Researcher: The target is the cyanobacterial heterocyst frequency control protein PatD: MTAPPYLEQVRVLQQALDEPIWEQALIEPTQLKQQIQTVKELYTQYQWLSQPDVVEENLAQRFRSIVVEIDKQLRLLEIDGLFLQNARQAATQTQRRDQIRDRLVLLNRYCEALLQL

The starting design is a 65-residue minibinder: MSPGEKEAIEIQRRKTRALMPEARELLADLKSRLAASSSKISKEELRESIFIVKDALAMLARELQ

The two are predicted to dock like this:
């Protein structure tokens, strides 16, 4: 019996969220846009929300709940990028970078929760 | 869901509520810049940004009401 098909997809997304390149991307707007697009495309490519392959009903509800949060956080990550791109003061830029870091940590935690289902 | 995960989610919801007025201000600024732009490339980039912000605001308004 093979592992559920979403596990490898979640591992790939988690690895992309954890890459050291994010720190360089936070100071280079073109690179940040590219990294955000990369993780959104990984999420979209596998269509996680439409067909989760979970055996038990109690696991299916937890799976759907976590995936909904991942979707929301990725859409907010795009907004974070726009906020940083349009920030003119150094203090505001620092706050937006910290928000992006926090959201990447949160996304990583959701991926880990899916892997432990 | 672990207690730590529940706390992190609630903190993030509070931060998200605080983002709504800032996102609305950004949207208004992007629309103003779109109307003022004469560059086809800049207009397309602004339209993309406007779509992203509008989509996120619609999602957040539904979630936070």
């Amino acid at each position: 019996m093979t592992a559920p098909p979403y596990l490898e997809q979640v591992r790939v997304l988690q690895q992309a969220l954890d890459e050291p390149i994010w720190e360089q991307a936070l100071i280079e707007p073109t690179q940040l846009k590219q990294q955000i697009q990369t993780v959104k495309e990984l999420y979209t490519q596998y269509q996680w929300l439409s067909q989760p392959d979970v055996v038990e009903e109690n696991l299916a509800q937890r799976f759907r709940s976590i995936v909904v949060e991942i979707d929301k956080q990725l859409r907010l990550l795009e907004i974070d990028g726009l906020f940083l791109q349009n920030a003119r003061q150094a203090a505001t830029q620092t706050q937006r970078r910290d928000q992006i870091r926090d959201r990447l940590v949160l996304l990583n935690r959701y991926c880990e929760a899916l892997l432990q289902l | 869901m672990s207690p730590g995960e529940k706390e992190a989610i609630e903190i993030q919801r509070r931060k998200t509520r605080a983002l709504m007025p800032e996102a609305r201000e950004l949207l208004a600024d992007l629309k103003s810049r779109l109307a003022a732009s004469s560059s086809k490339i800049s207009k397309e980039e602004l339209r993309e940004s406007i779509f992203i912000v509008k989509d996120a605001l619609a999602m957040l308004a539904r979630e936070l009401q």

Where do they meet?

Modeller: Two binder helices lie against a largely helical face of PatD, where the target's nonpolar Leu76, Ile79, Leu82 and Phe83 are bordered by Lys72, Arg75, Glu78, Asn86 and Arg96. All structures and outcomes here are model predictions, not measurements.

Researcher: What does methionine in place of the binder's Ser49 do?

Modeller: It is predicted to be harmless but no help. Both side chains rest against the target's Leu82 from the second helix, and the longer one finds no new partner. Serine stays.

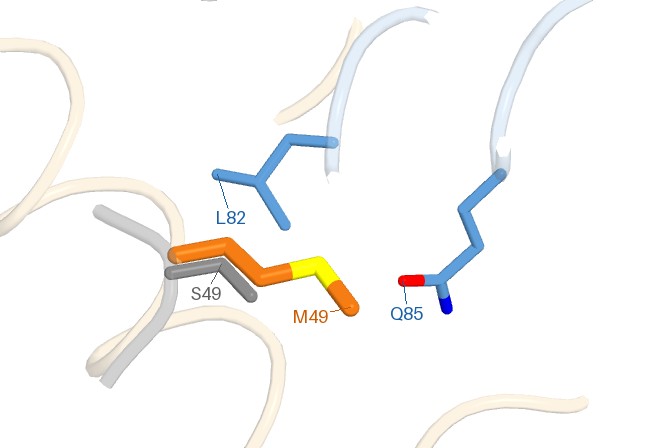
Methionine in place of Ser49 near Leu82 and Gln85, with the old side chain gray, the new orange and target residues blue. Throughout, dashed lines are the polar contacts of just the one model drawn; a bond that most other predictions lack is treated as absent in the text.

Researcher: And aspartate in place of Glu48, on the same helix?

Modeller: The score is essentially level, so glutamate remains. It only grazes the target's Lys33, and the shorter aspartate has no lasting contact.

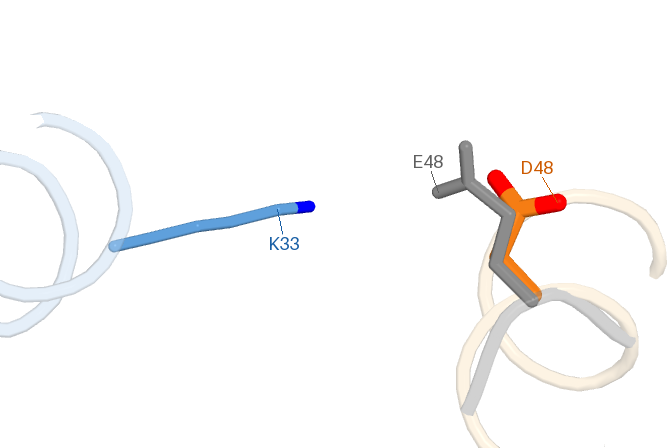
Aspartate in place of Glu48, near the target's Lys33.

Researcher: On the first helix, what about arginine in place of Gln12?

Modeller: That is predicted to bind better and becomes the working design. Both residues lie against the target's Leu106, so the contacts leave the gain unexplained.

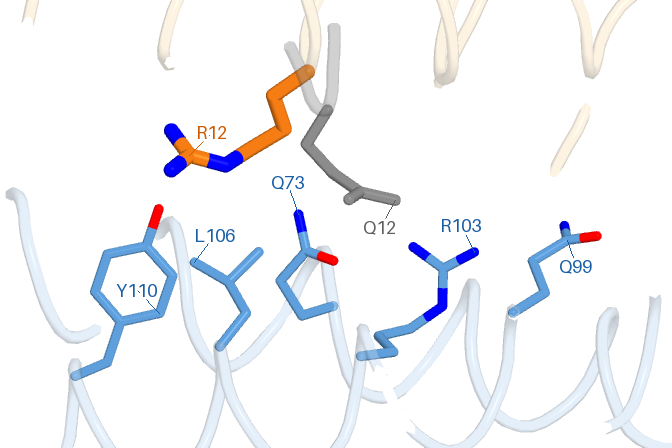
Arginine in place of Gln12, with the target's Gln73, Arg103 and Leu106.

Researcher: Suppose we put proline in place of Glu22, glycine in place of Ala23 and aspartate in place of Ser49?

Modeller: The combination is computed to be neutral and is not kept. Proline still touches the target's Phe83 but loses the salt bridge to Arg96, while glycine, like alanine, only brushes Phe83. Aspartate keeps the target's Leu82 and pairs with its Lys33, perhaps offsetting that loss.

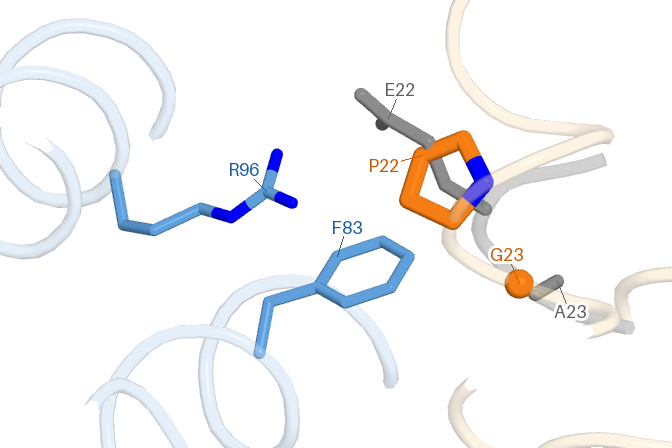
Proline in place of Glu22 and glycine in place of Ala23, beside the target's Phe83 and Arg96.

Researcher: How about tyrosine in place of Glu22, serine in place of Leu30 and tryptophan in place of Val53?

Modeller: This design is far inferior by the score, and is dropped. Previously Glu22 met the target's Phe83 and Arg96, Leu30 skimmed Asn86, and Val53 sat on Ile79. The variant cannot be placed reliably. Crowding by the rings is possible, but no mutation can be singled out.

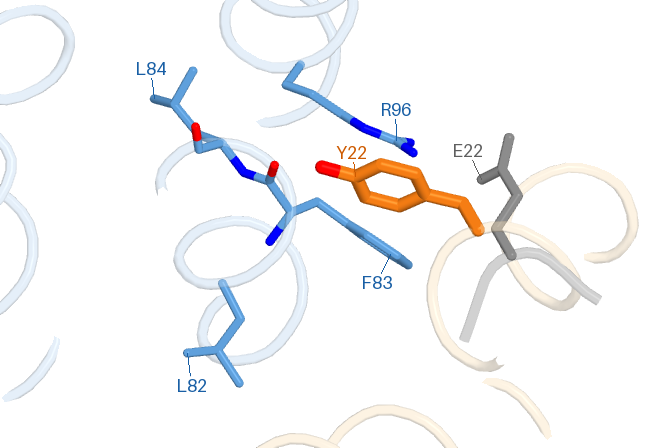
Tyrosine in place of Glu22, overlaid on the earlier pose near the target's Phe83 and Arg96.

Researcher: What of glutamine in place of Leu19, histidine in place of Arg33 and tryptophan in place of Ser49?

Modeller: Predicted binding is much worse, so the working design stands. Leu19 covered the target's Leu76, Arg33 hydrogen-bonded to Asn86, and Ser49 touched Leu82. With no dependable pose for the variant, blaming lost nonpolar cover or added bulk is conjecture.

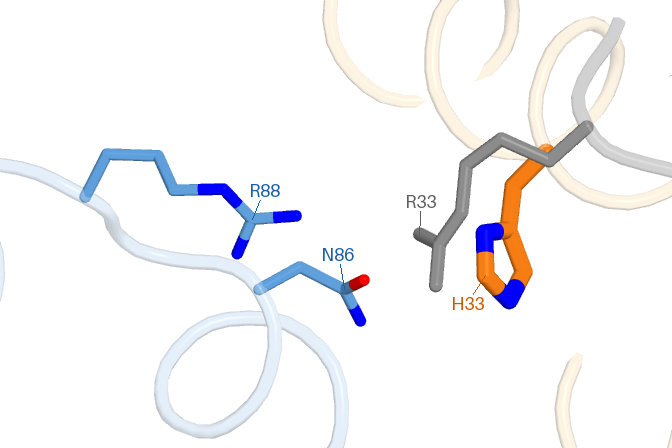
Histidine in place of Arg33, overlaid on the earlier pose near the target's Asn86 and Arg88.

Researcher: And glutamine in place of Glu22, alone?

Modeller: It makes little difference to the score, and we keep glutamate. Glutamine stays against the target's Phe83 and trades the Arg96 salt bridge for a hydrogen bond, suggesting that the charge is dispensable.

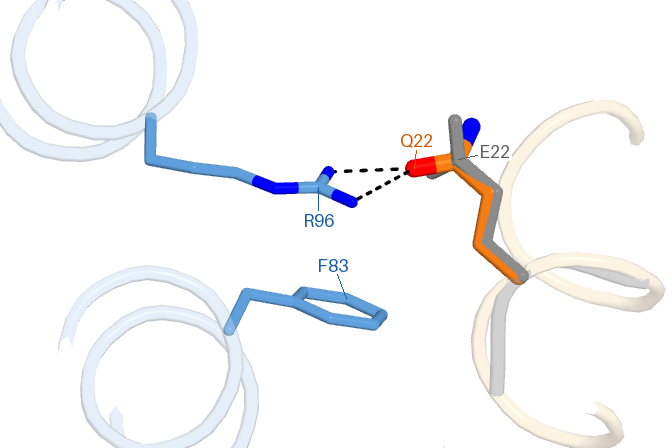
Glutamine in place of Glu22, with the target's Phe83 and Arg96.

Researcher: What happens with leucine in place of Ala23, phenylalanine in place of Leu26 and glutamine in place of Arg33?

Modeller: Together they are computed to be favorable, and all enter the working design. Where alanine hardly reached the target's Phe83, leucine fits against both it and Ile79. Phenylalanine retains the contacts with Leu82, Phe83 and Asn86. Glutamine gives up the hydrogen bond to Asn86 but removes a positive charge near the target's Arg88.

Elsewhere, the binder's Thr16 and Glu45 gain hydrogen bonds to Lys72 and Gln85 respectively, while its Arg12 leaves Leu106 and its Met59 and Leu60 leave Leu76. Fuller nonpolar packing and less repulsion could both contribute.

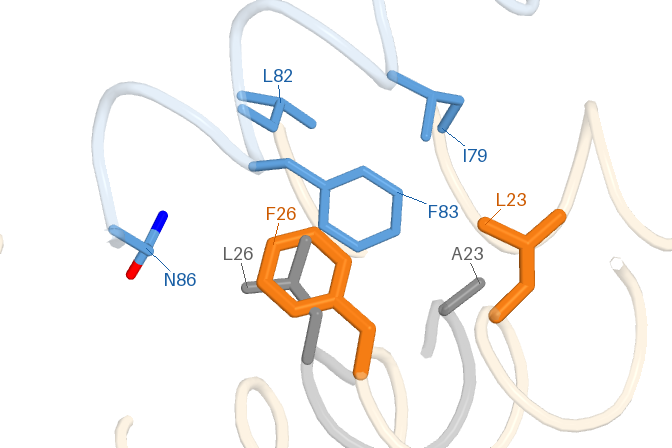
Phenylalanine in place of Leu26 and leucine in place of Ala23, against the target's Ile79, Leu82 and Phe83.

Researcher: Then lysine in place of Leu19, leucine in place of Gln33 and glutamine in place of Met59?

Modeller: That set is predicted to be very harmful and is discarded. Lysine still touches the target's Leu76 but brings positive charge near Arg103. Methionine lay along the target's Lys72 and Arg75, whereas glutamine merely brushes Asp71. Either change could be costly. Binder position 33 remains marginal to Asn86.

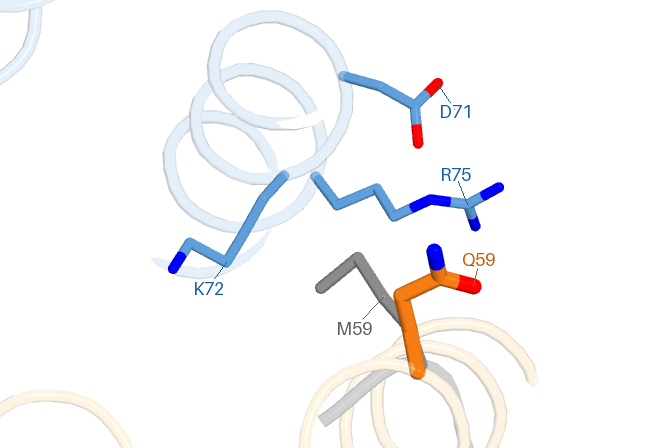
Glutamine in place of Met59, near the target's Asp71, Lys72 and Arg75.

Researcher: What about alanine in place of Glu45?

Modeller: The mutation is computed to be neutral and is not adopted. The hydrogen bond to the target's Gln85 disappears, while the binder's Arg12 gains contact with Glu69. That bond appears expendable.

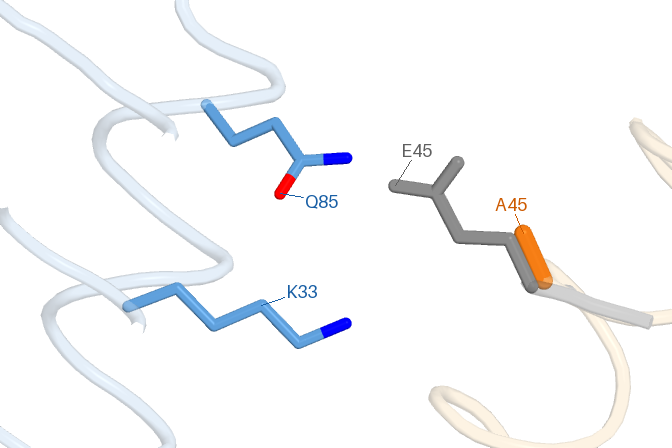
Alanine in place of Glu45, near the target's Lys33 and Gln85.

Researcher: And tyrosine in place of Arg12, phenylalanine in place of Leu23 and tyrosine in place of Asp55?

Modeller: The design is predicted to bind far worse, so none is kept. Tyr12 lies on the target's Leu106, abandoning arginine's salt bridge to Glu69. Tyr55 touches and hydrogen-bonds to Arg75, but lacks aspartate's charge pairing. Phe23 adds the target's Leu76 to Ile79 and Phe83, as the binder's Leu19 loses Leu76. The new packing may not repay the lost salt bridges.

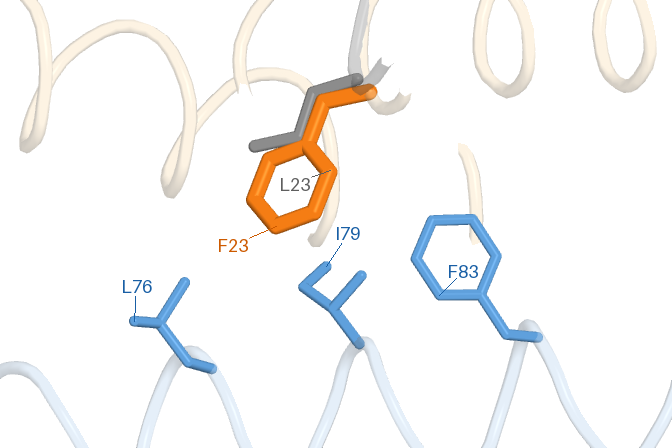
Phenylalanine in place of Leu23, with the target's Leu76, Ile79 and Phe83.

Researcher: How do histidine in place of Arg12, glutamate in place of Phe26 and histidine in place of Ser49 fare?

Modeller: They are computed to be strongly unfavorable together and are set aside. His12 exchanges the salt bridge with the target's Glu69 for a hydrogen bond to Gln73, and His49 stays on Leu82. Glu26 keeps Phe83 and hydrogen-bonds to Asn86, but loses Leu82, as does the binder's Ile52. Putting a charge against this nonpolar patch is one plausible cost.

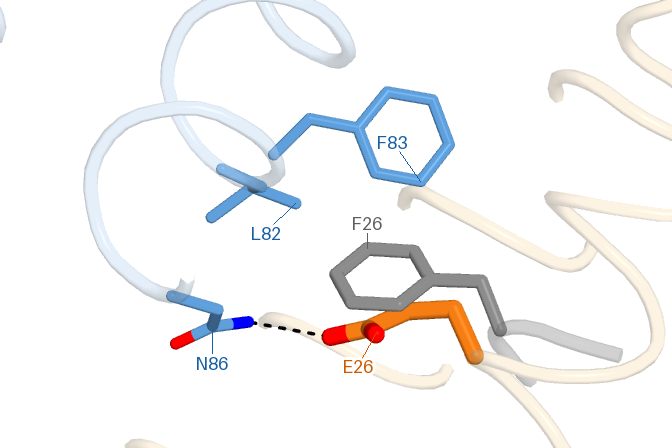
Glutamate in place of Phe26, by the target's Leu82, Phe83 and Asn86.

Researcher: What about leucine in place of Phe26, with valine in place of Ala56?

Modeller: The pair is superior by the score and is carried forward. The restored leucine touches the target's Phe83 and Asn86, though not Leu82. Valine offers Ile79 more nonpolar surface than alanine, possibly a snugger fit. The binder's Leu19 shifts from Leu76 to Phe83, and its Asp29 pairs with Arg88, while the Thr16 and Glu45 hydrogen bonds go. Neither mutation can take sole credit.

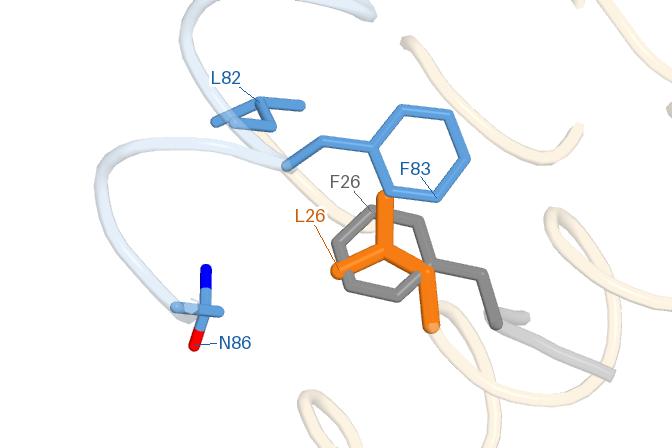
Leucine in place of Phe26, with the target's Leu82, Phe83 and Asn86.

Researcher: And arginine in place of Lys6?

Modeller: No real change is predicted, and lysine stays. Neither side chain holds a contact with PatD from this early part of the first helix.

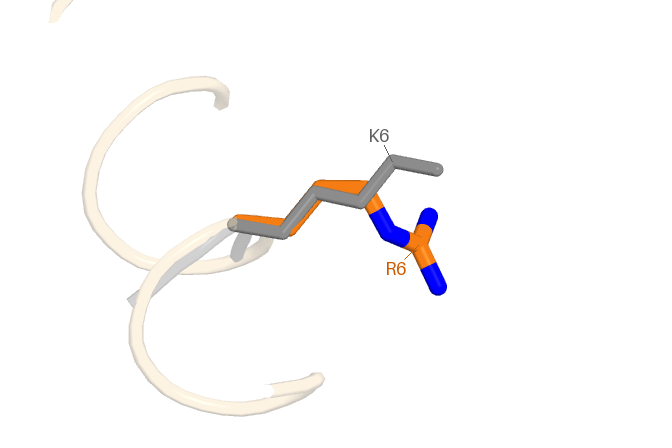
Arginine in place of Lys6, with no target residue close enough to draw.

Researcher: What does tryptophan in place of Ile52 do?

Modeller: It is predicted to be harmful, so isoleucine is retained. Both lie against the target's Glu78. The contacts reveal no cause, though the large ring may fit poorly.

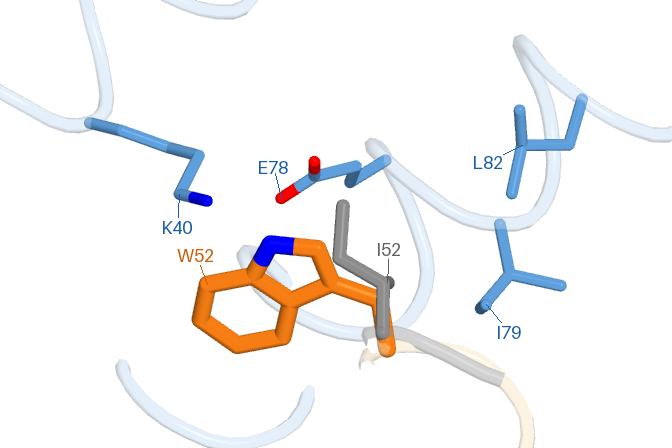
Tryptophan in place of Ile52, near the target's Glu78, Ile79 and Leu82.

Researcher: How about serine in place of Glu22, glycine in place of Leu23 and asparagine in place of Ser42?

Modeller: This design is inferior by the score and is not pursued. Serine keeps the target's Phe83 but loses Arg96, and glycine gives up Ile79 and most contact with Phe83. Binder loop position 42 stays clear of PatD. The binder's Leu19 and Asp29 also lose Phe83 and Arg88 respectively. Since other replacements of Glu22 are tolerated, losing leucine is the likelier cause.

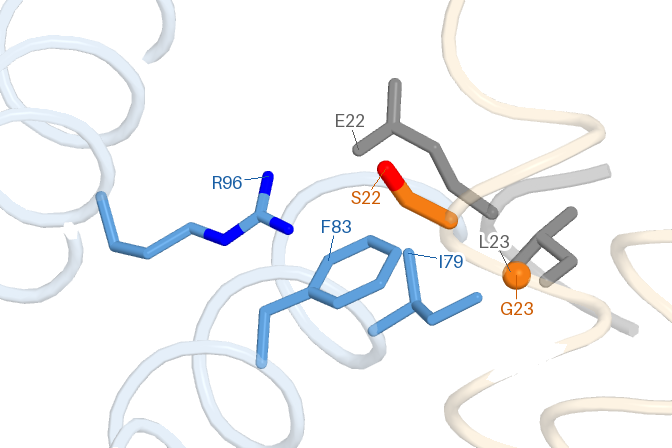
Serine in place of Glu22 and glycine in place of Leu23, near the target's Ile79, Phe83 and Arg96.

Researcher: And glutamate in place of Arg12?

Modeller: It comes out about even by the score, so arginine stays. Arginine pairs with the target's Glu69 but sits near the like-charged Lys72, whereas glutamate pairs with Lys72. Either charge can apparently find a partner.

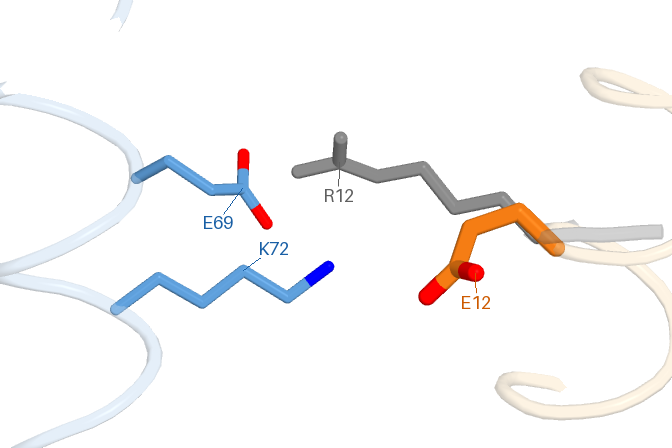
Glutamate in place of Arg12, with the target's Glu69 and Lys72.

Researcher: Which design is best overall?

Modeller: The one carrying Arg12, Leu23, Gln33 and Val56, with Leu26 restored. It has a confidently modelled interface and is predicted to bind far better than the start: MSPGEKEAIEIRRRKTRALMPELRELLADLKSQLAASSSKISKEELRESIFIVKDVLAMLARELQ

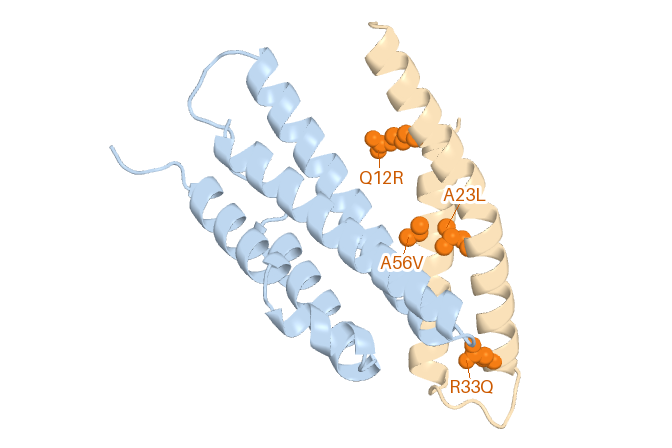
The final complex, with the target pale blue, the binder pale orange and side chains that differ from the start as orange spheres.

Researcher: What does this target want from a binder?

Modeller: The predictions favor medium-sized nonpolar side chains over its Ile79 and Phe83, supplied by the binder's Leu19, Leu23, Leu26, Val53 and Val56. Around them, the binder's Ile52 rests on Glu78 and Met59 on Lys72 and Arg75. At the rim, binder acids Asp29, Asp55 and Glu63 pair with the target's Arg88, Arg75 and Lys72, and Gln33 hydrogen-bonds to Asn86. Binder position 12 accepts either charge, while 22, 45 and 49 allow some variation.

The predictions argue against tryptophan at binder position 52. They also discourage polar or charged residues at 19, 26 and 59, glycine at 23, and rings at 53 or 55, though that evidence comes only from combined mutations.